# Fitting a helical minibinder to a hotdog-domain protein

A surface that mixes oily and polar groups poses a chemical problem: a binder must cover the hydrocarbon without stranding groups that need water or a hydrogen bond. The site studied here, on an A-factor biosynthesis hotdog domain-containing protein from Actinomycetes, spread such a mixture across helix, strands and loops. All structures and effects described here came from computation, not from experiment.

Target sequence: MTDHAVHPASAALGFEATVPPFAVNRRSAAEVFVTDAGRVAPDEFVVAMRVPRGHVLWSDQSGPWHDTVSTVEAFRQAFVLVRNKYLDVPRGTPSGVQRLDLAVEDLDAYRDDGVSPLDGVVQLRVTRPEGHGDTFEITGTYTVGSTLAMTLSFSSIMFPRESYEEIRAYQRSRRTAGTAPEVRPVDPASVGRRDPRNVVVGRTPSRPDRFPVVLDRSHPSFFDRDYDHVPGALLIEALRQSTLLTSANGGGAALTRAALDFTTFVELDAPVACSVSVARGASPDVVTASANVEQYGERVAGGTLELTAYP

Starting binder, 63 residues: MESLFAFIIRKIEKIKNIKNKEELKKVIREIIYEYFEENGLDEDKFDEIFDRELAYFLFLFKL

Folding the sequences together gives this model.
């Protein structure tokens, strides 16, 4: 058990009612995890989270732990709320995650008892490094009860709406418009899922280390709001599922470490694929991988992952 | 008239061999200075605008 050092102000946070969906850039109430927040220093904040048990995506893991990737979404929602409420960023400001590093500090904190939602507190530090324009650096912890469950850091670049439109128009003008091919998803069990809707990769029979990505624009969580590009959460899940398929672990696994970069926006209208190389982990139940996401013959995201097998 | 972003794109597309962050930084600074002179803009805002545009172009060019 890892003892936590959460700010004492977190004791006053409530878990009974969510913030409105617009406060965290979501449309559906089912997608909102944030229940309360407070500012504890000029650049430090505490945010209460409840991940419900009936979530279409984040309650669909076949293993004994709550989905650890739901904590990445919790950090994203915490930052969006904080930037809008406390840091004078207008609601709806477009942004992109450029870099994400996470480590699960105590996987037992994610134990799913079959009846309780996942309640926790995100403690964030948010800074604007000098000379980096509209970029925020975010570091933080996620605590369940008294246990430090995850540490996470990420960088986020903000785009004023007009700049975003110009940048996106420029990017699209240099890319060939097309239709993403239909991808046959793999069996859910092979990637630790129960619902076939949550399978985001297929296979390439001639290329066993290459996994086309399923872009289901009707997915209620990945595409809960309008996106003009592939959401980062979908790419993370595709990397996790591709790593599972490469490692030949048919029982599923939790994401327990990642160091990822997202080098550009990934377009919805052209093929996307993951390529994975598995390395031996430090113990028999741990797999490490180096993985890339490719589009237009170029690397658009990737990095390293560590998966921990379900018991 | 022409936005700063469009101005930079137009000027930077005529320059070959921008290979790293330091070259891009130098080029972007000179182009933005030219834009400020052509449009009579307040130089008090220069550093803020430069930092912001540099971040966009580092993002775009994967540098």
């Amino acid at each position: 058990m890892t003892d936590h050092a959460v700010h004492p102000a977190s004791a006053a946070l409530g878990f009974e009612a969510t913030v409105p969906p617009f406060a965290v850039n979501r449309r559906s109430a089912a997608e909102v995890f944030v229940t309360d927040a407070g500012r504890v220093a000029p650049d430090e904040f505490v945010v209460a989270m409840r991940v419900p048990r009936g979530h279409v995506l984040w309650s669909d893991q076949s293993g004994p732990w709550h989905d650890t990737v739901s904590t990445v979404e919790a950090f994203r929602q915490a930052f969006v709320l904080v930037r809008n409420k406390y840091l004078d960023v207008p609601r709806g400001t477009p942004s992109g995650v450029q870099r994400l590093d996470l480590a699960v500090e105590d996987l037992d904190a994610y134990r799913d008892d079959g009846v309780s939602p996942l309640d926790g507190v995100v403690q964030l530090r948010v800074t604007r490094p000098e000379g980096h324009g509209d970029t925020f650096e975010i570091t933080g912890t996620y605590t369940v009860g008294s246990t430090l469950a995850m540490t996470l850091s990420f960088s986020s670049i903000m785009f004023p709406r007009e700049s975003y439109e110009e940048i996106r128009a420029y990017q699209r003008s240099r890319r060939t418009a097309g239709t993403a091919p239909e991808v046959r998803p793999v069996d859910p069990a092979s990637v630790g899922r129960r619902d076939p809707r949550n399978v985001v990769v297929g296979r390439t029979p001639s290329r066993p280390d290459r996994f086309p990505v399923v872009l289901d624009r009707s997915h209620p969580s990945f595409f809960d709001r309008d996106y003009d590009h592939v959401p980062g959460a979908l790419l993370i899940e595709a990397l996790r599922q591709s790593t599972l398929l490469t490692s030949a672990n048919g029982g599923g696994a939790a994401l327990t470490r990642a160091a990822l970069d997202f080098t550009t926006f990934v377009e919805l209208d052209a093929p996307v694929a993951c390529s994975v190389s598995v390395a031996r982990g430090a113990s028999p139940d741990v797999v490490t991988a180096s993985a890339n996401v490719e589009q237009y013959g170029e690397r658009v995201a990737g990095g390293t992952l560590e998966l921990t097998a379900y018991p | 008239m022409e936005s700063l972003f469009a101005f930079i794109i137009r000027k930077i597309e005529k320059i070959k061999n921008i290979k790293n962050k330091e070259e891009l930084k130098k080029v972007i600074r000179e182009i933005i200075y030219e834009y400020f002179e052509e449009n009579g803009l307040d130089e008090d805002k220069f550093d803020e605008i430069f930092d912001r545009e540099l971040a966009y172009f580092l993002f775009l060019f994967k540098l």

In the starting model, the binder's F5 and I9, on helix 1, lay against the target helix that carries I167 and Y170. Binder helix 3 supplied Y56, F59 and L60, and the tail residue K62 formed a salt bridge with target E298. Each variant was made from the current lead, the best design up to that point, and compared with it.

## Helix 3 and the tail

Taken on its own, F59I appeared to favor binding in the prediction. The binder's phenylalanine had rested on target F159, T264 and F265. Isoleucine kept all three, reached I157 and made a backbone hydrogen bond to T264. Elsewhere, binder E13 gained a hydrogen bond to target Y170, binder R52 formed a salt bridge with target D134, and binder K62 touched target T263. The compact, branched side chain probably let the helix settle more snugly on this oily patch, and the swap was kept.

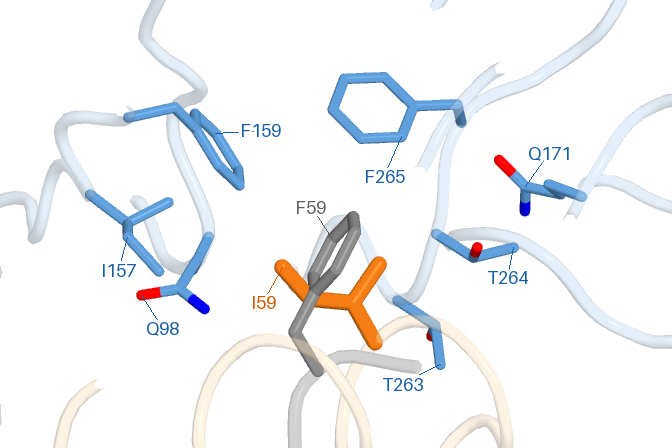
F59I near target I157, F159, T264 and F265, with the old side chain gray, the new one orange and target residues blue. Only one of the repeated predictions is pictured each time, with dashes for its possible hydrogen bonds; the discussion ignores those that don't recur across predictions.

The interaction made by the Y56N variant was predicted to lose much of the current lead's strength. The tyrosine, on binder helix 3, had covered target F159, S163 and I167, whereas the variant could not be placed with confidence. Asparagine is short and polar, so it probably could not replace the ring's broad nonpolar surface.

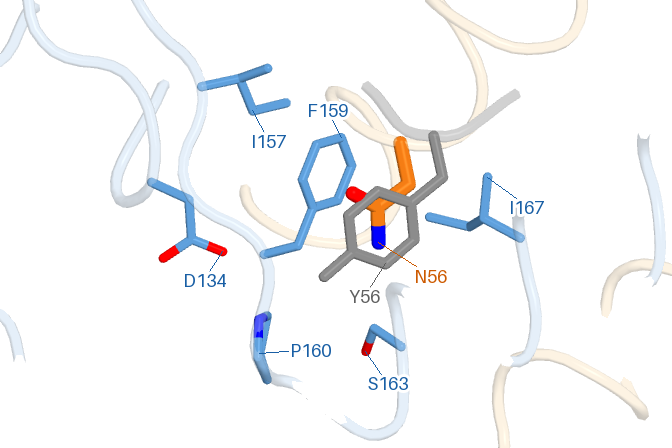
Y56N among target D134, F159, S163 and I167.

With F61L and K62N together, the modelled complex seemed more tightly bound. At the end of binder helix 3, F61 had made no lasting contact, but leucine lay against target Y170 and R174. Asparagine 62 gave up lysine's salt bridge to target E298 and instead hydrogen-bonded to T263, E298 and the backbone of R299, while still touching T264. An amide can both donate and accept hydrogen bonds, which may suit this polar corner.

Binder Y56 also gained contacts with target P160 and the M158 backbone, and binder F57 met target Y170, while binder S3, F5 and E13 each lost a contact with the target helix. Both swaps were carried forward, though neither could be credited alone.

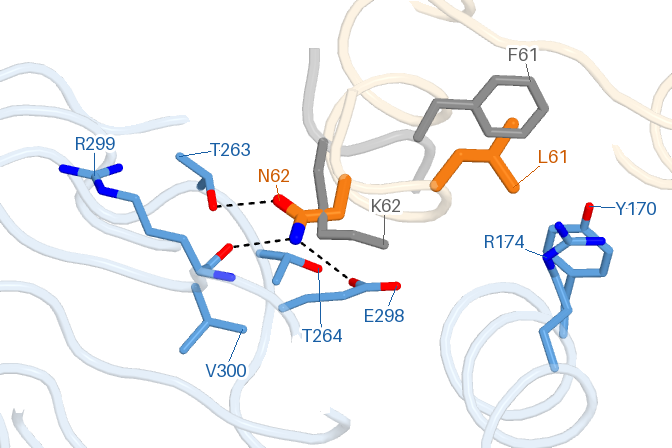
F61L and K62N beside target Y170, R174, T263, E298 and R299.

For D47N with N62M, predicted binding deteriorated sharply relative to the current lead. Binder D47, on helix 3, had no regular partner on the target, while N62 held the tail's hydrogen bonds. No reliable pose emerged. Methionine cannot reproduce an amide's bonding, a plausible cause, but the loss of charge at position 47 could also have mattered.

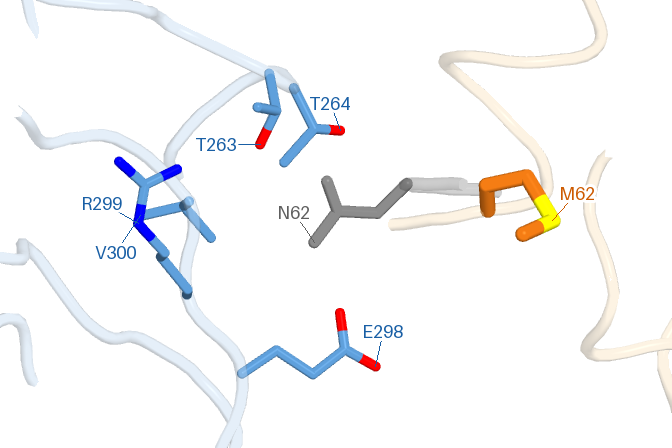
N62M laid onto the earlier design's pose, near target T263, E298 and R299.

The L58R variant was predicted to be a far weaker binder than the current lead. This helix 3 leucine had only grazed target T263, and the arginine variant had no dependable placement. So small a contact did not explain the result, although a charge here might have disturbed the binder's own packing.

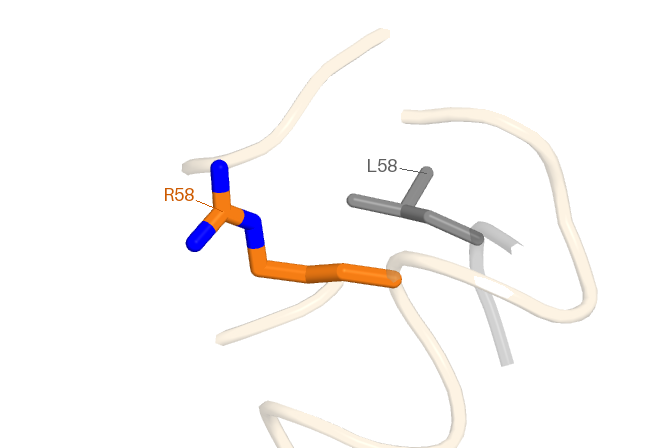
L58R, with no target residue close enough to be drawn.

## The N-terminal loop

By itself, S3T appeared to disfavor binding strongly in the model. Binder S3 only brushed target E166 in the current lead, and with threonine the pose became uncertain. The contacts offered little reason why one added methyl group should cost so much.

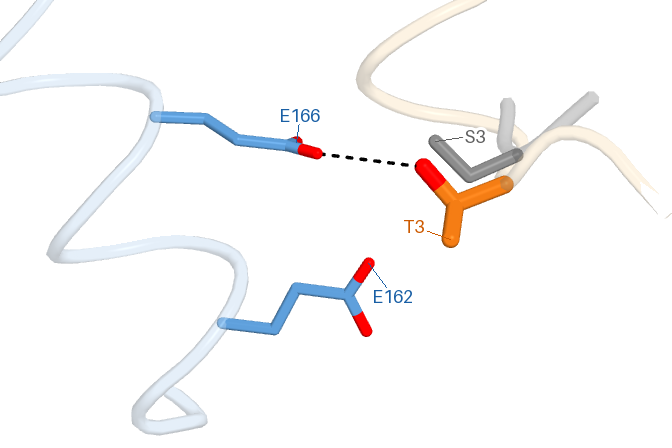
S3T near target E162 and E166.

## The target's nonpolar patches and their rim

The I59E variant's computed interaction fell far below that of the current lead. Binder I59 had sat against target I157 and F265, with its backbone bonded to T264, and glutamate left no trustworthy pose. Both phenylalanine and isoleucine had been accommodated here, suggesting that the penalty came from pulling a charge out of water onto a nonpolar surface.

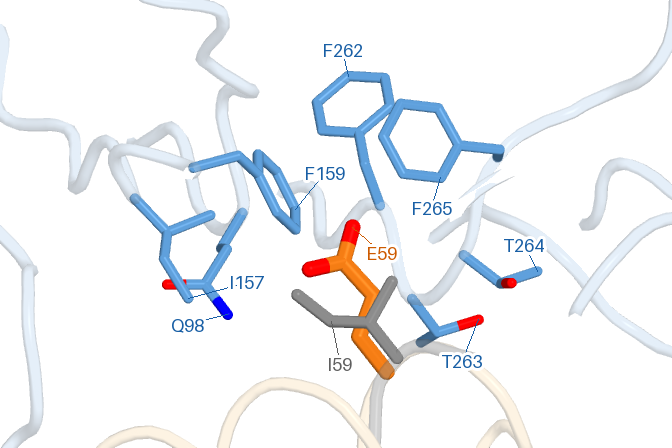
I59E laid onto the earlier design's pose, near target I157, F159, T264 and F265.

With F5K and Y56L, the predicted complex seemed much more loosely bound. Binder F5 had lain on target E166 and I167, while Y56 touched I157, F159 and P160 and hydrogen-bonded to the M158 backbone. The variant found no convincing placement. Leucine retained oiliness but lacked the ring and hydroxyl, and lysine put a charge where a ring had covered I167. Either swap could have been responsible.

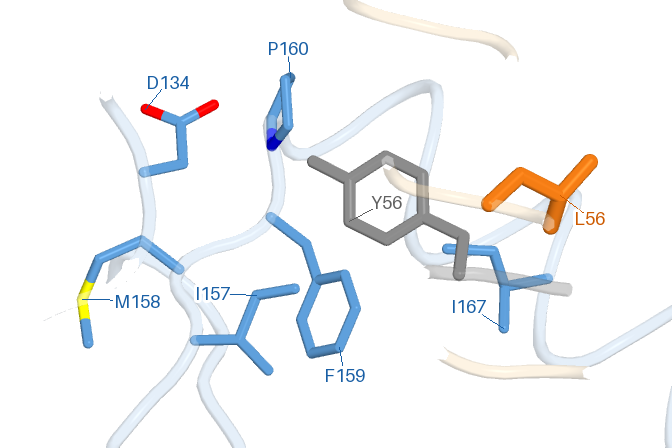
Y56L among target I157, M158, F159 and P160.

After D51K, modelled binding deteriorated greatly against the current lead. The aspartate, on binder helix 3, had touched G131 in a target loop, and the lysine variant could not be docked with any certainty. Charge reversal may have upset the local electrostatics, but the contact with glycine did not establish a cause.

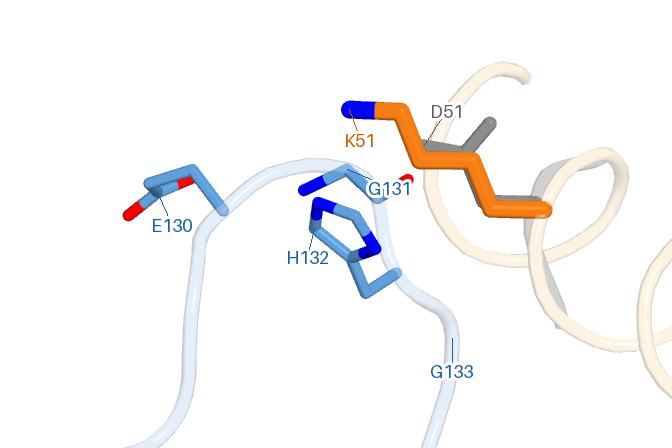
D51K laid onto the earlier design's pose, beside target E130, G131 and H132.

## Around the target helix

The L61I variant was computed to be a much weaker binder than the current lead. The binder's leucine had lain on target Y170 and R174, but isoleucine held no consistent contact and the pose shifted. Binder Y56 lost target M158 and P160, and binder F57 lost target Y170. The two isomers differ in where they branch, and phenylalanine had also failed to engage here, so the fit seemed to depend on leucine's shape.

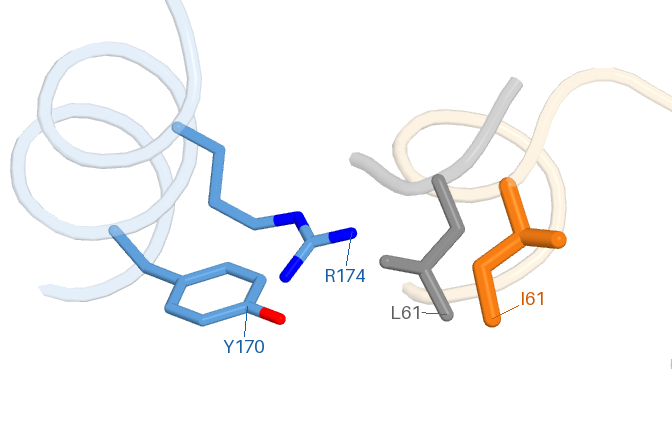
L61I beside target Y170 and R174.

As a single swap, L60A appeared to favor binding in the calculation. Leucine on binder helix 3 had touched target I167, Y170 and Q171, whereas alanine touched only Y170. Meanwhile, binder S3 regained its hydrogen bond to target E166, and binder F5 and E13 returned to target Y170. Binder Y56 left target M158 and P160 and bonded to D134. Removing bulk may have let the binder seat more comfortably along the target helix, and the variant became the current lead.

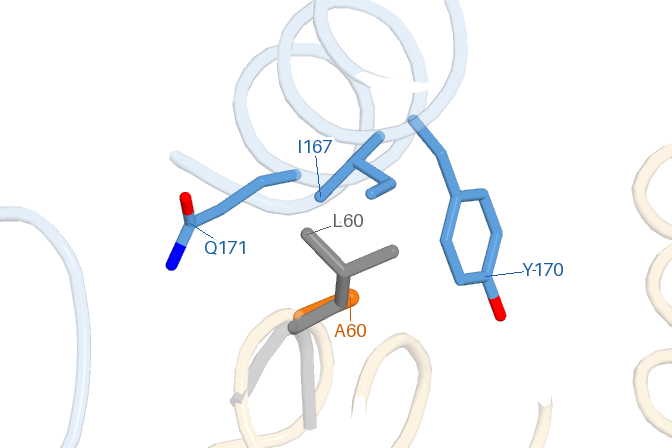
L60A facing target I167, Y170 and Q171.

The variant carrying F5Y and Y56Q was expected to interact far more weakly than the current lead. Binder F5 had covered target E166, I167 and Y170, and Y56 had combined its D134 bond with packing on F159, S163 and I167. The new pose was unreliable. Every variant lacking Y56 had fared badly, which pointed toward the missing tyrosine, although the added hydroxyl at position 5 could not be excluded.

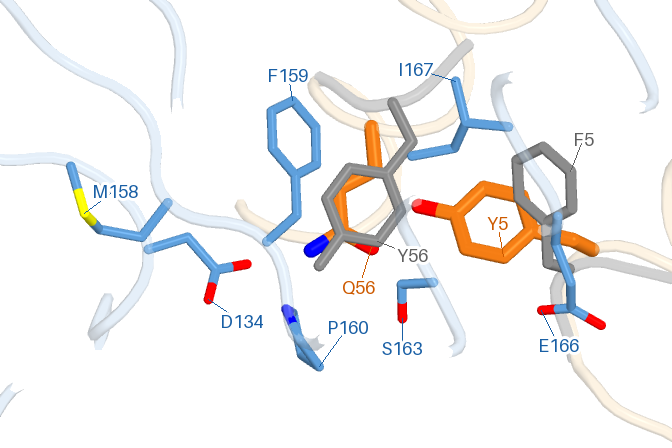
F5Y and Y56Q laid onto the earlier design's pose, near target D134, F159, S163, E166 and I167.

## Within the binder's helices

With R52P, the complex seemed far more loosely bound in the prediction. Binder R52 had made only glancing contact with target D134, and the proline variant yielded no credible pose. Proline lacks the backbone hydrogen that a helix needs for bonding, so distortion of helix 3 was a likelier cause than the lost contact.

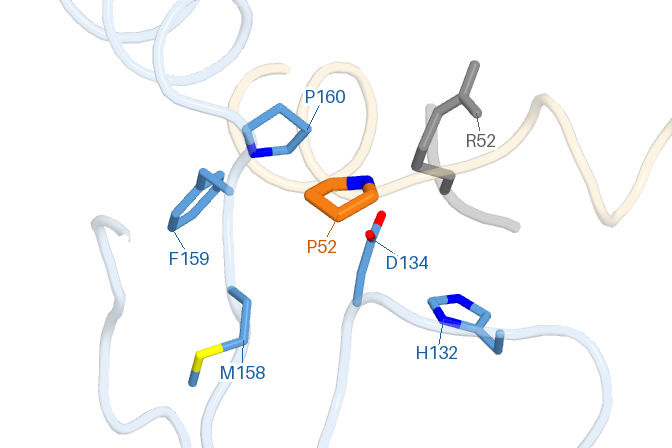
R52P laid onto the earlier design's pose, near target H132, D134 and F159.

For I32V, predicted binding improved over the current lead, and the swap was retained. Neither side chain, on binder helix 2, made a persistent contact with the target, and the only interface change was that binder E13 stopped packing against target Y170. The contacts did not account for the gain, which may have reflected an adjustment within the binder.

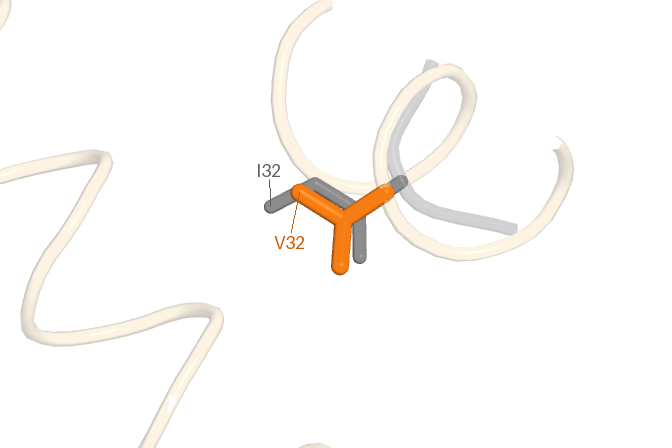
I32V, with no target residue near enough to be drawn.

## What the target wanted

The best design combined I32V, F59I, L60A, F61L and K62N. It had a confidently modelled interface and was predicted to bind far better than the starting design.

Final sequence: MESLFAFIIRKIEKIKNIKNKEELKKVIREIVYEYFEENGLDEDKFDEIFDRELAYFLIALNL

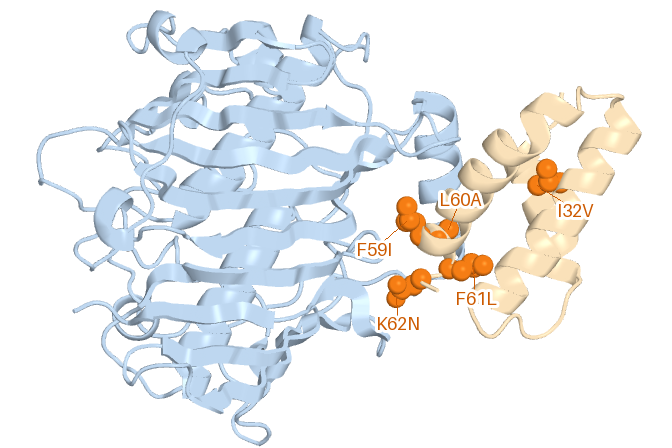
The whole final complex, with the target pale blue, the binder pale orange and side chains that differ from the start as orange spheres.

The predictions favored nonpolar packing bordered by hydrogen bonds. Binder position 59 needed a hydrophobic side chain, preferably isoleucine, against target I157, F159 and F265. Binder position 56 was best left as tyrosine, with its ring on target F159 and I167 and its hydroxyl available to D134. Around target Y170, the favored arrangement used binder F5, I9 and F57, a small alanine at 60 and leucine at 61. At the edges, binder S3 bonded to target E166 and binder N62 to target T263, E298 and R299, though the asparagine was never tested alone.

The predictions argued against a negative charge at binder position 59, a short polar residue at 56, extra bulk at 60, isoleucine at 61 and proline within helix 3. They also disfavored S3T, D51K and L58R, so a position that made little contact with the target was not necessarily free to change.